The starting design was a 75-residue minibinder that lay with two helices against the chemotaxis protein CheW from Planctomycetia. All structures and binding outcomes described here were computed, and none was measured.

Target sequence: MSTAAPTKSNEPQTGQFNSIGDTNVHISVDQIQLVTFRVGKVQLGINIDYVQEINRLMEYTPVPEASPHIHGVVNLRGEVVTVLDAHRIFDLPKPETMTTGRNLILKIDGERLGVLVDEVSDILTIRRDELATRPSNVREVDRRFIESVFLRENDVVVVVDPQGFLAAIDEFSL

Starting binder sequence: MNFKDLTKEEREKLIKALEKIMRAIEKEIDKAQEIKEKLPPGSDEDHAVQLAIITLIERYAAAAKEVRELKELQQ

Here is the predicted structure of the unmutated complex.
Amino acid sequence: MSTAAPTKSNEPQTGQFNSIGDTNVHISVDQIQLVTFRVGKVQLGINIDYVQEINRLMEYTPVPEASPHIHGVVNLRGEVVTVLDAHRIFDLPKPETMTTGRNLILKIDGERLGVLVDEVSDILTIRRDELATRPSNVREVDRRFIESVFLRENDVVVVVDPQGFLAAIDEFSL
Amino acid sequence: MNFKDLTKEEREKLIKALEKIMRAIEKEIDKAQEIKEKLPPGSDEDHAVQLAIITLIERYAAAAKEVRELKELQQ
């Protein structure tokens, strides 16, 4: 086959650029970006594709009769967004006073939610094959939230399953 | 440790040792989860056991990563 270089319409964009344009020119198909955050002593990460924004502490409205896993709700540009308490979600001790922190505003399967964490750190670009397997015998709660572990020299990052947060909204909002 | 410097036989022995460690970690997770099940939710003890479980998960993952790297060299 001796055909000249293909036009856009005749060949897939193999090796040239991302099929949805140039917006993903820095990330290959085998790579993902993690937003890393801390809850207590645990460093965690979530795929950046689910992160809409990161906000400072907001004025939360308590939700009557909600599980302690629900920190409260906030009004985000006219939309009411439920905010989960990450310390409660992961069963980790809370500091005596919550004077700092960040809200991870997520969008998962069209649903918006917030997760209140202690700190948001770096964005890591990793290959999917750098993820290490978690044990299969963890209980449903840990299995629901912990997808894998990323390990690189001095970094240990527990990679969270975003579907776990969506399930927590359904479970704890009532 | 540079796994490439090992012989194929040495790498296989290391794989077996790491897999034994992984099974031992699974047993420790089982024990920790049984203990946690009996603790008051949200107690200091409950949180301490949860952190221990997460630490065990991290150790398992580290061993699993080494096994994967060694197996890739065994092709």

Binder helix 2 ran from target F90 to P93 at one end, across a hydrophobic strand surface that included target V42, V149 and V156, to the backbone of target D129 and L131 at the other. Helix 1 followed the target loop from P135 to R139, forming hydrogen bonds through binder E26, D30 and Q33, while its K36 made a salt bridge with target D91. Each mutant was built from, and compared with, the best design up to that point, called the parent.

## Mutant 1: position 58

The first substitution was E to I at position 58 in helix 2, where the glutamate had rested against target V156. For binding to the target, it was predicted to be beneficial, and the mutant became the parent. Binder I58 touched target V158 as well as V156. These strand valines probably suited a hydrocarbon side chain better than a carboxylate, which is costly to remove from water.

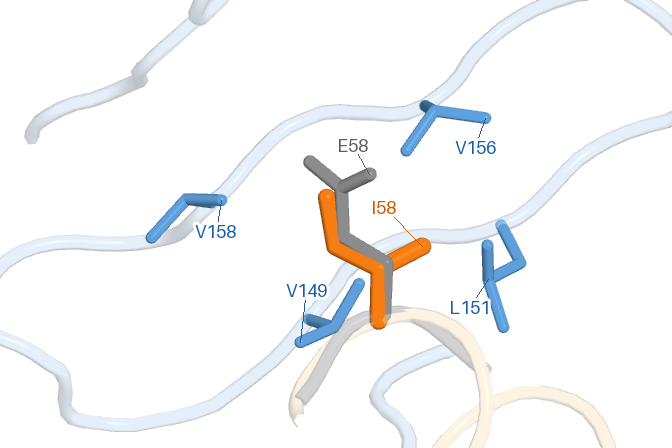
E to I at binder position 58, with the old side chain in gray, the new one in orange, and target V149, L151, V156 and V158 in blue. In every panel, a dashed line is a polar contact in that particular model; the text counts only contacts that most of the models share.

## Mutant 2: position 61

This mutant carried A to Q at position 61 in helix 2, where the alanine had sat against target A132 and V149. The predicted effect on binding was strongly negative, and the parent was retained. The binder adopted a different pose, with its Q61 touching target E119 and hydrogen bonding to the backbone of target V120. The original site may have had no room for a longer, polar side chain.

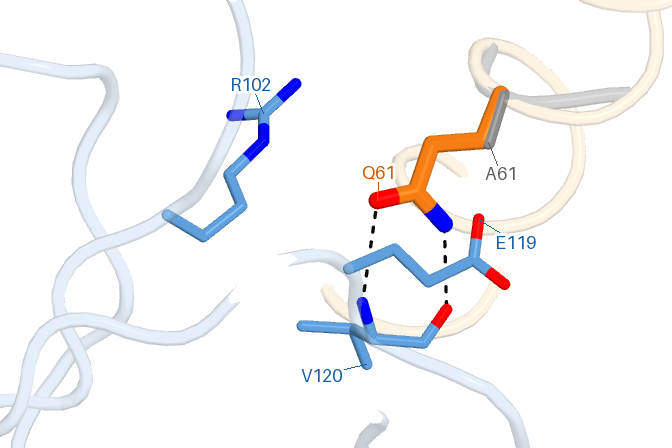
A to Q at binder position 61 near target R102, E119 and V120, with the old binder superimposed on the new pose.

## Mutant 3: positions 54 and 65

Two helix 2 substitutions were combined, I to V at position 54 and K to V at position 65. The isoleucine had contacted target V42, and the lysine target L151. The mutant's affinity was estimated to be far lower than the parent's, and it was discarded. It could not be placed reliably on the target. Shorter side chains may have lost hydrophobic contact, but the two effects could not be separated.

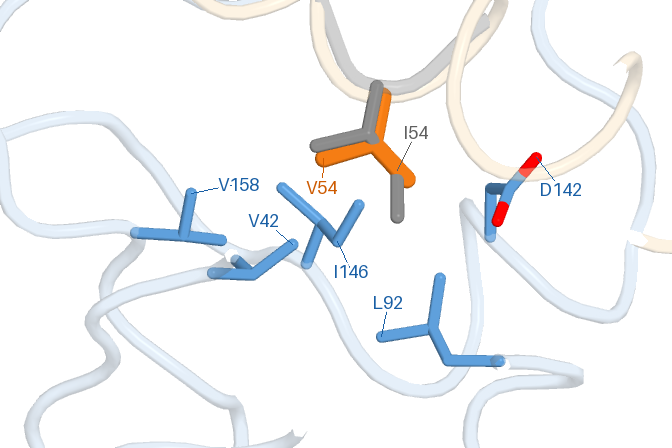
I to V at binder position 54, superimposed on the parent's pose, with target V42, L92, D142, I146 and V158.

## Mutant 4: positions 51 and 54

The substitutions were L to Y at position 51 and I to F at position 54, both in helix 2, where the old residues had touched target K41 and V42, respectively. For binding, the pair was predicted to be beneficial, and both were carried forward. Binder Y51 contacted target K41 and V42, while binder F54 reached target V42, F90, L92, I146 and V158. The phenyl ring appeared to fill a hydrophobic pocket, although this mutant alone could not assign the gain to either substitution.

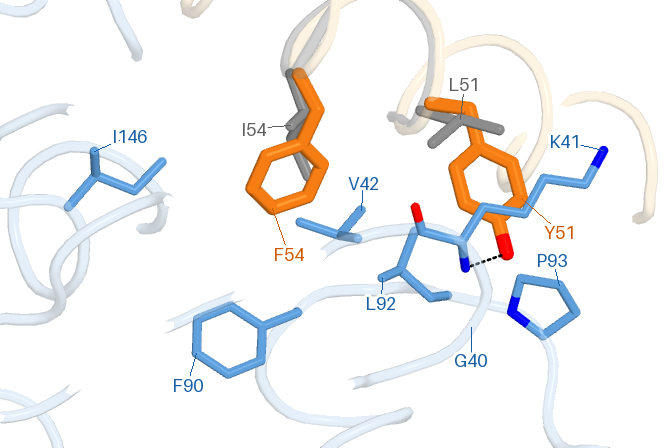
L to Y at binder position 51 and I to F at position 54, with target G40, K41, V42, F90, L92, P93 and I146.

## Mutant 5: position 60

Y to I at position 60 replaced a helix 2 tyrosine that had lain against target R134 and P135. The computed effect on binding was strongly negative, so the parent stood. Binder I60 kept only target P135, and binder A61 and K65 both lost contact with target A132. A broad ring probably covered this loop in a way that a shorter, branched side chain could not.

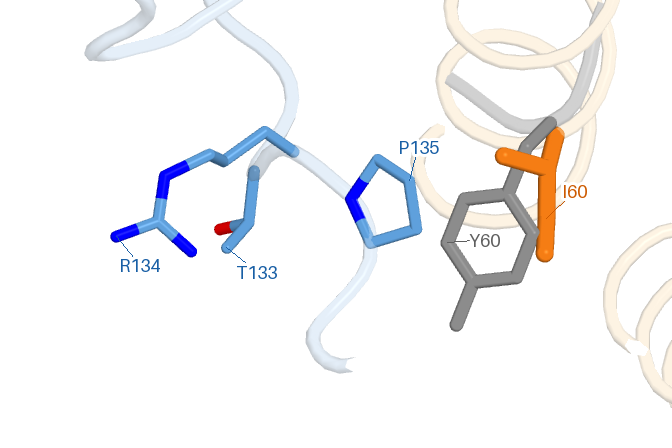
Y to I at binder position 60, with target T133, R134 and P135.

## Mutant 6: positions 29 and 47

I to F at position 29 in helix 1 accompanied H to Y at position 47 in helix 2. The isoleucine had touched target P135 and N137, and the histidine target D91, L92 and P93. Affinity was estimated to be lower than the parent's, and neither substitution was kept. Both new residues preserved those contacts, and binder F29 added target V138. However, binder Q33 and I57 lost that same valine, and binder Q50 lost its hydrogen bond to target D142. One or both larger rings may have displaced useful neighbors.

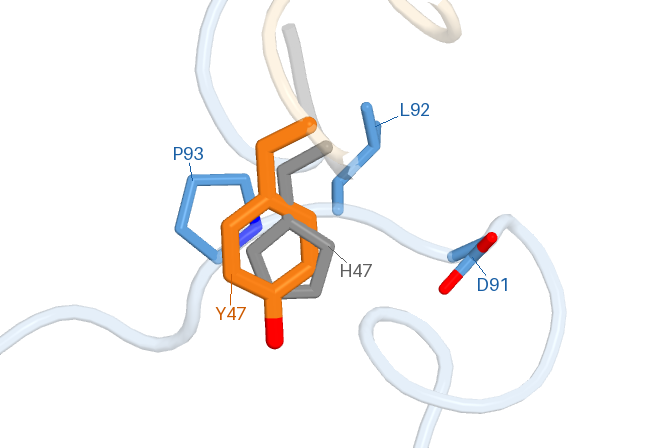
H to Y at binder position 47, with target D91, L92 and P93.

## Mutant 7: position 46

This mutant carried D to S at position 46 in helix 2, where the aspartate had lain close to target D91. For binding, the substitution was modelled as beneficial, and it passed into the parent. Binder S46 hydrogen bonded to target D91, as did the backbone of binder G42, although binder F54 lost contact with target F90. Exchanging repulsion between two carboxylates for hydrogen bonding probably explained the gain.

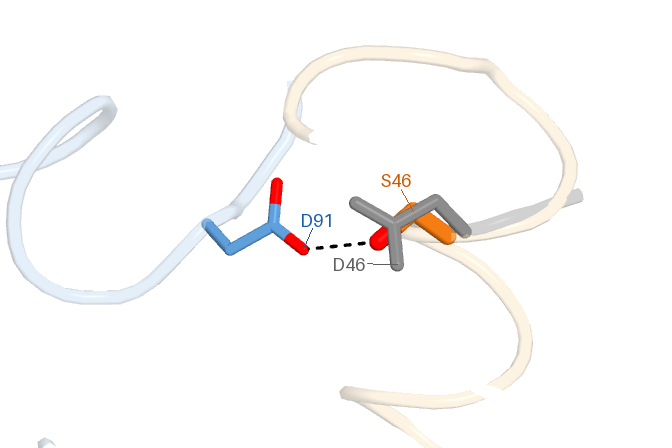
D to S at binder position 46, with target D91.

## Mutant 8: position 61

A to F at position 61 replaced the methyl group that faced target A132 and V149. The predicted effect on binding was strongly negative, and alanine was retained. Binder F61 additionally touched target T133, R134 and S148, but the pose shifted. In helix 1, binder E26 lost its hold on target N137, and binder I29 parted from target P135. The ring seemed to act as a wedge, gaining local contact at the expense of the wider fit.

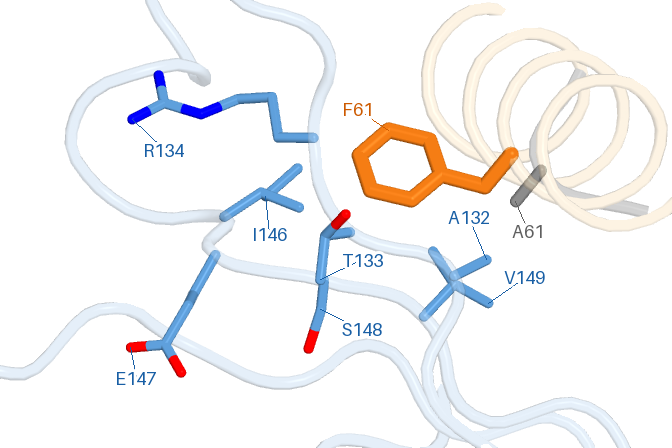
A to F at binder position 61, with target A132 to R134 and I146 to V149.

## Mutant 9: positions 50 and 58

Helix 2 received Q to W at position 50 and I to H at position 58. The glutamine had touched target D91 and L92 and hydrogen bonded to target D142, while the isoleucine had covered target V156 and V158. Estimated affinity fell far below that of the parent, which was kept. No dependable binding arrangement emerged. A bulky indole at a polar site, a polar imidazole against the valines, or both could have been responsible.

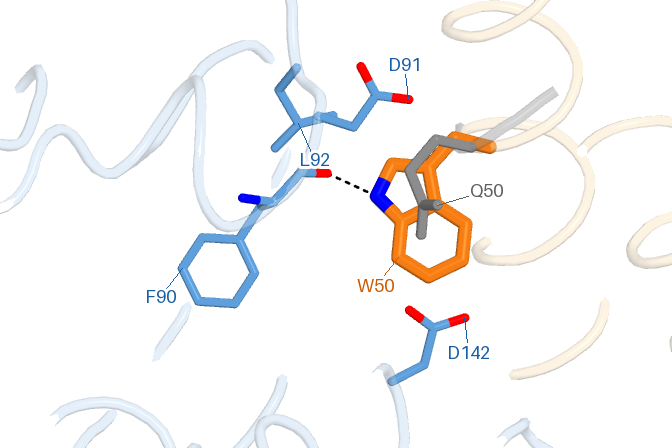
Q to W at binder position 50, with target F90, D91, L92 and D142.

## Mutant 10: position 61

A to I at position 61 placed a branched aliphatic residue where alanine had met target A132 and V149. For binding, this was predicted to be highly detrimental, and it was not adopted. Binder I61 added target T133 and R134, and some contacts formed elsewhere, but binder I57 lost target I146 and binder K65 lost target E130 and A132. Since polar, aromatic and aliphatic replacements had all fared badly, size was the likely constraint.

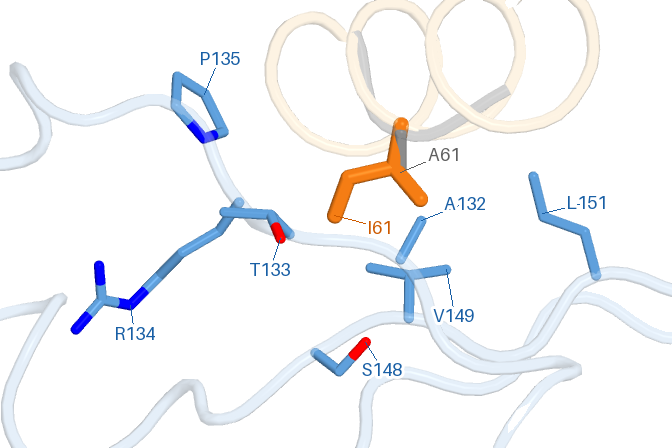
A to I at binder position 61, with target A132 to P135, S148, V149 and L151.

## Mutant 11: positions 33 and 60

Q to F at position 33 in helix 1 was paired with Y to V at position 60. The glutamine had hydrogen bonded to the backbone of target N137 and R139 and touched target V138 and R139; the tyrosine had covered target R134 and P135. The computed effect on binding was negative, leaving the parent unchanged. Binder F33 contacted target V138, R139 and D142 without those hydrogen bonds, and binder V60 reached only target P135. Either loss may have outweighed a new salt bridge between binder D30 and target R139.

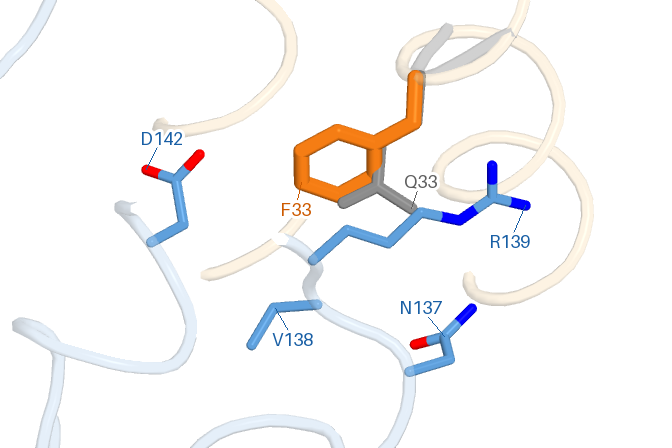
Q to F at binder position 33, with target N137, V138, R139 and D142.

## Mutant 12: positions 33 and 62

This mutant combined Q to R at position 33 with A to Q at position 62 in helix 2. Binder Q33 had engaged the target loop from N137 to R139, whereas binder A62 had only grazed target L151. Affinity was estimated to be much lower than the parent's, and the pair was dropped. Binder Q62 settled against target L151, but binder R33 made only marginal contact with target N137 and E140. Among other rearrangements, binder Q50 lost its hydrogen bond to target D142. Losing the backbone hydrogen bonds at position 33 was a plausible cause, though it was not isolated.

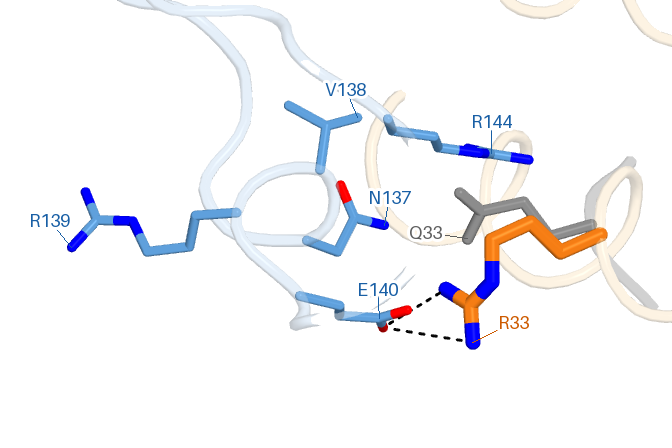
Q to R at binder position 33, with target N137 to E140 and R144.

## Mutant 13: position 51

Y to L at position 51 restored the starting residue. In the parent, the tyrosine had touched target K41, V42, L92 and P93 and hydrogen bonded to the backbone of that lysine. For binding, the reversion was predicted to be roughly neutral, and the parent kept its tyrosine. Binder L51 contacted only target L92. The tyrosine's extra contacts thus seemed to add little, pointing to binder F54 as the main source of the gain in mutant 4.

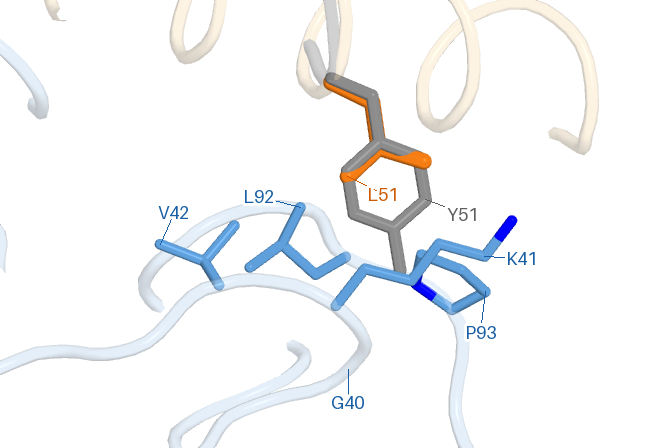
Y to L at binder position 51, with target G40, K41, V42, L92 and P93.

## Mutant 14: positions 54 and 68

The substitutions were F to G at position 54 and R to W at position 68, both in helix 2. The phenylalanine had sat among target V42, L92, I146 and V158, and the arginine had hydrogen bonded to the backbone of target D129 and L131. The modelled effect on binding was strongly negative, and both were rejected. The binder's position on the target was left uncertain. Glycine would be expected to empty the pocket and destabilize the helix, and tryptophan to disrupt the arginine's hydrogen bonds, but their shares were unknown.

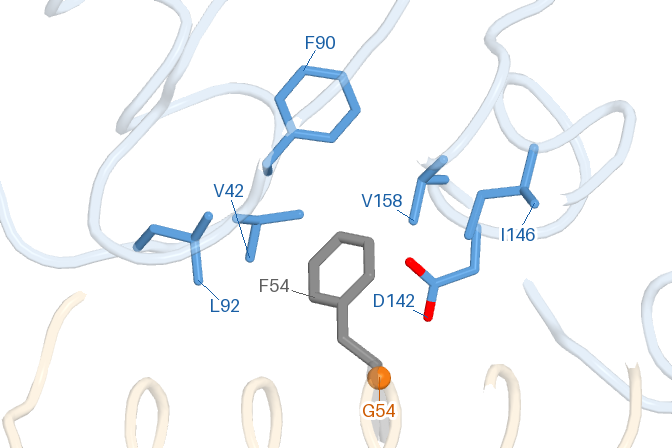
F to G at binder position 54, superimposed on the parent's pose, with target V42, F90, L92, D142, I146 and V158.

## Mutant 15: position 50

Q to I at position 50 replaced the glutamine that had touched target D91 and L92 and hydrogen bonded to target D142. The mutant's affinity was estimated to be far lower than that of the parent, which was retained. Binder I50 still touched target D91 and L92 but could not form the hydrogen bond, and binder K36, I57 and K65 lost packing against target D91, I146 and E130, respectively. This site between two target aspartates probably favored a polar hydrogen bond donor.

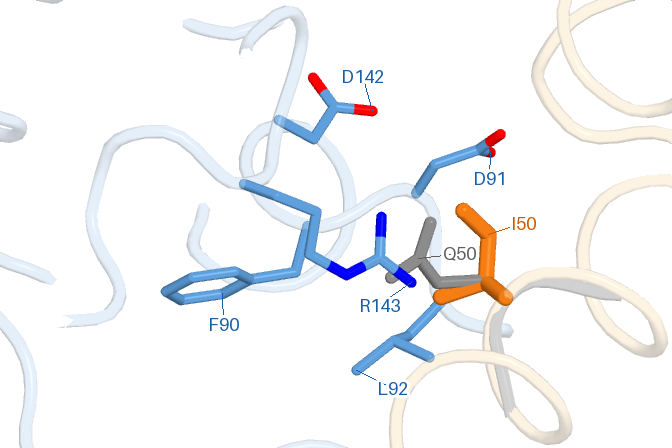
Q to I at binder position 50, with target F90, D91, L92, D142 and R143.

## Mutant 16: position 41

P to I at position 41 altered the loop between the binder helices, where the proline had only brushed target D91. For binding, the substitution was predicted to be about neutral, and it was not carried forward. Binder I41 likewise scarcely reached target D91, and binder K65 lost contact with target E130. This side chain was probably too peripheral to matter much.

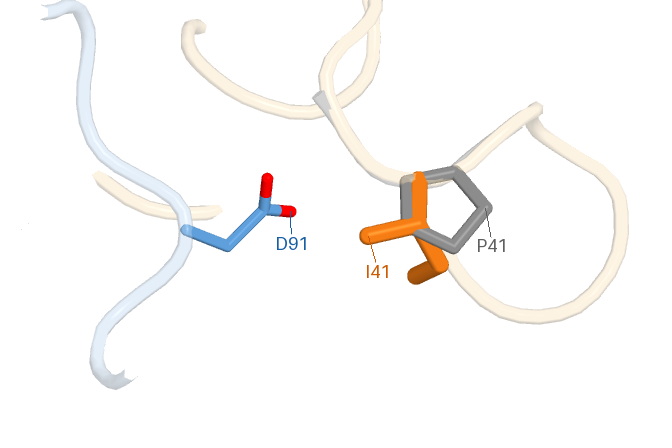
P to I at binder position 41, with target D91.

## Final design and target preferences

The best design was mutant 7, carrying D to S at position 46, L to Y at position 51, I to F at position 54 and E to I at position 58. Its predicted binding was far better than that of the starting design, and its interface was modelled with confidence.

Final binder sequence: MNFKDLTKEEREKLIKALEKIMRAIEKEIDKAQEIKEKLPPGSDESHAVQYAIFTLIIRYAAAAKEVRELKELQQ

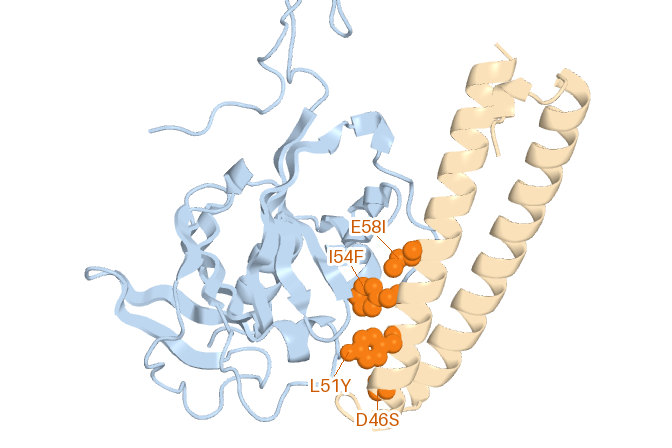
The whole final complex, with the target in pale blue, the binder in pale orange and the side chains that differ from the start as orange spheres.

The predictions favored a hydrophobic center on binder helix 2, with phenylalanine at position 54 among target V42, L92, I146 and V158, and isoleucine at position 58 over the strand valines. Beside these, they favored tyrosine at position 60 against target R134 and P135, and a residue as small as alanine at position 61. Binder position 51 accepted leucine or tyrosine, and position 41 proline or isoleucine.

Around that center, the predictions favored hydrogen bonding side chains: serine at binder position 46 for target D91, and glutamine at position 50 for target D142. Binder Q33 and R68, which engaged the target backbone, also appeared worth keeping, although they were changed only in double mutants. The features to avoid were acidic residues beside target D91 or the strand valines, hydrophobic replacements at binder position 50, short branched residues at position 60, and added bulk at position 61, even where it created new contacts.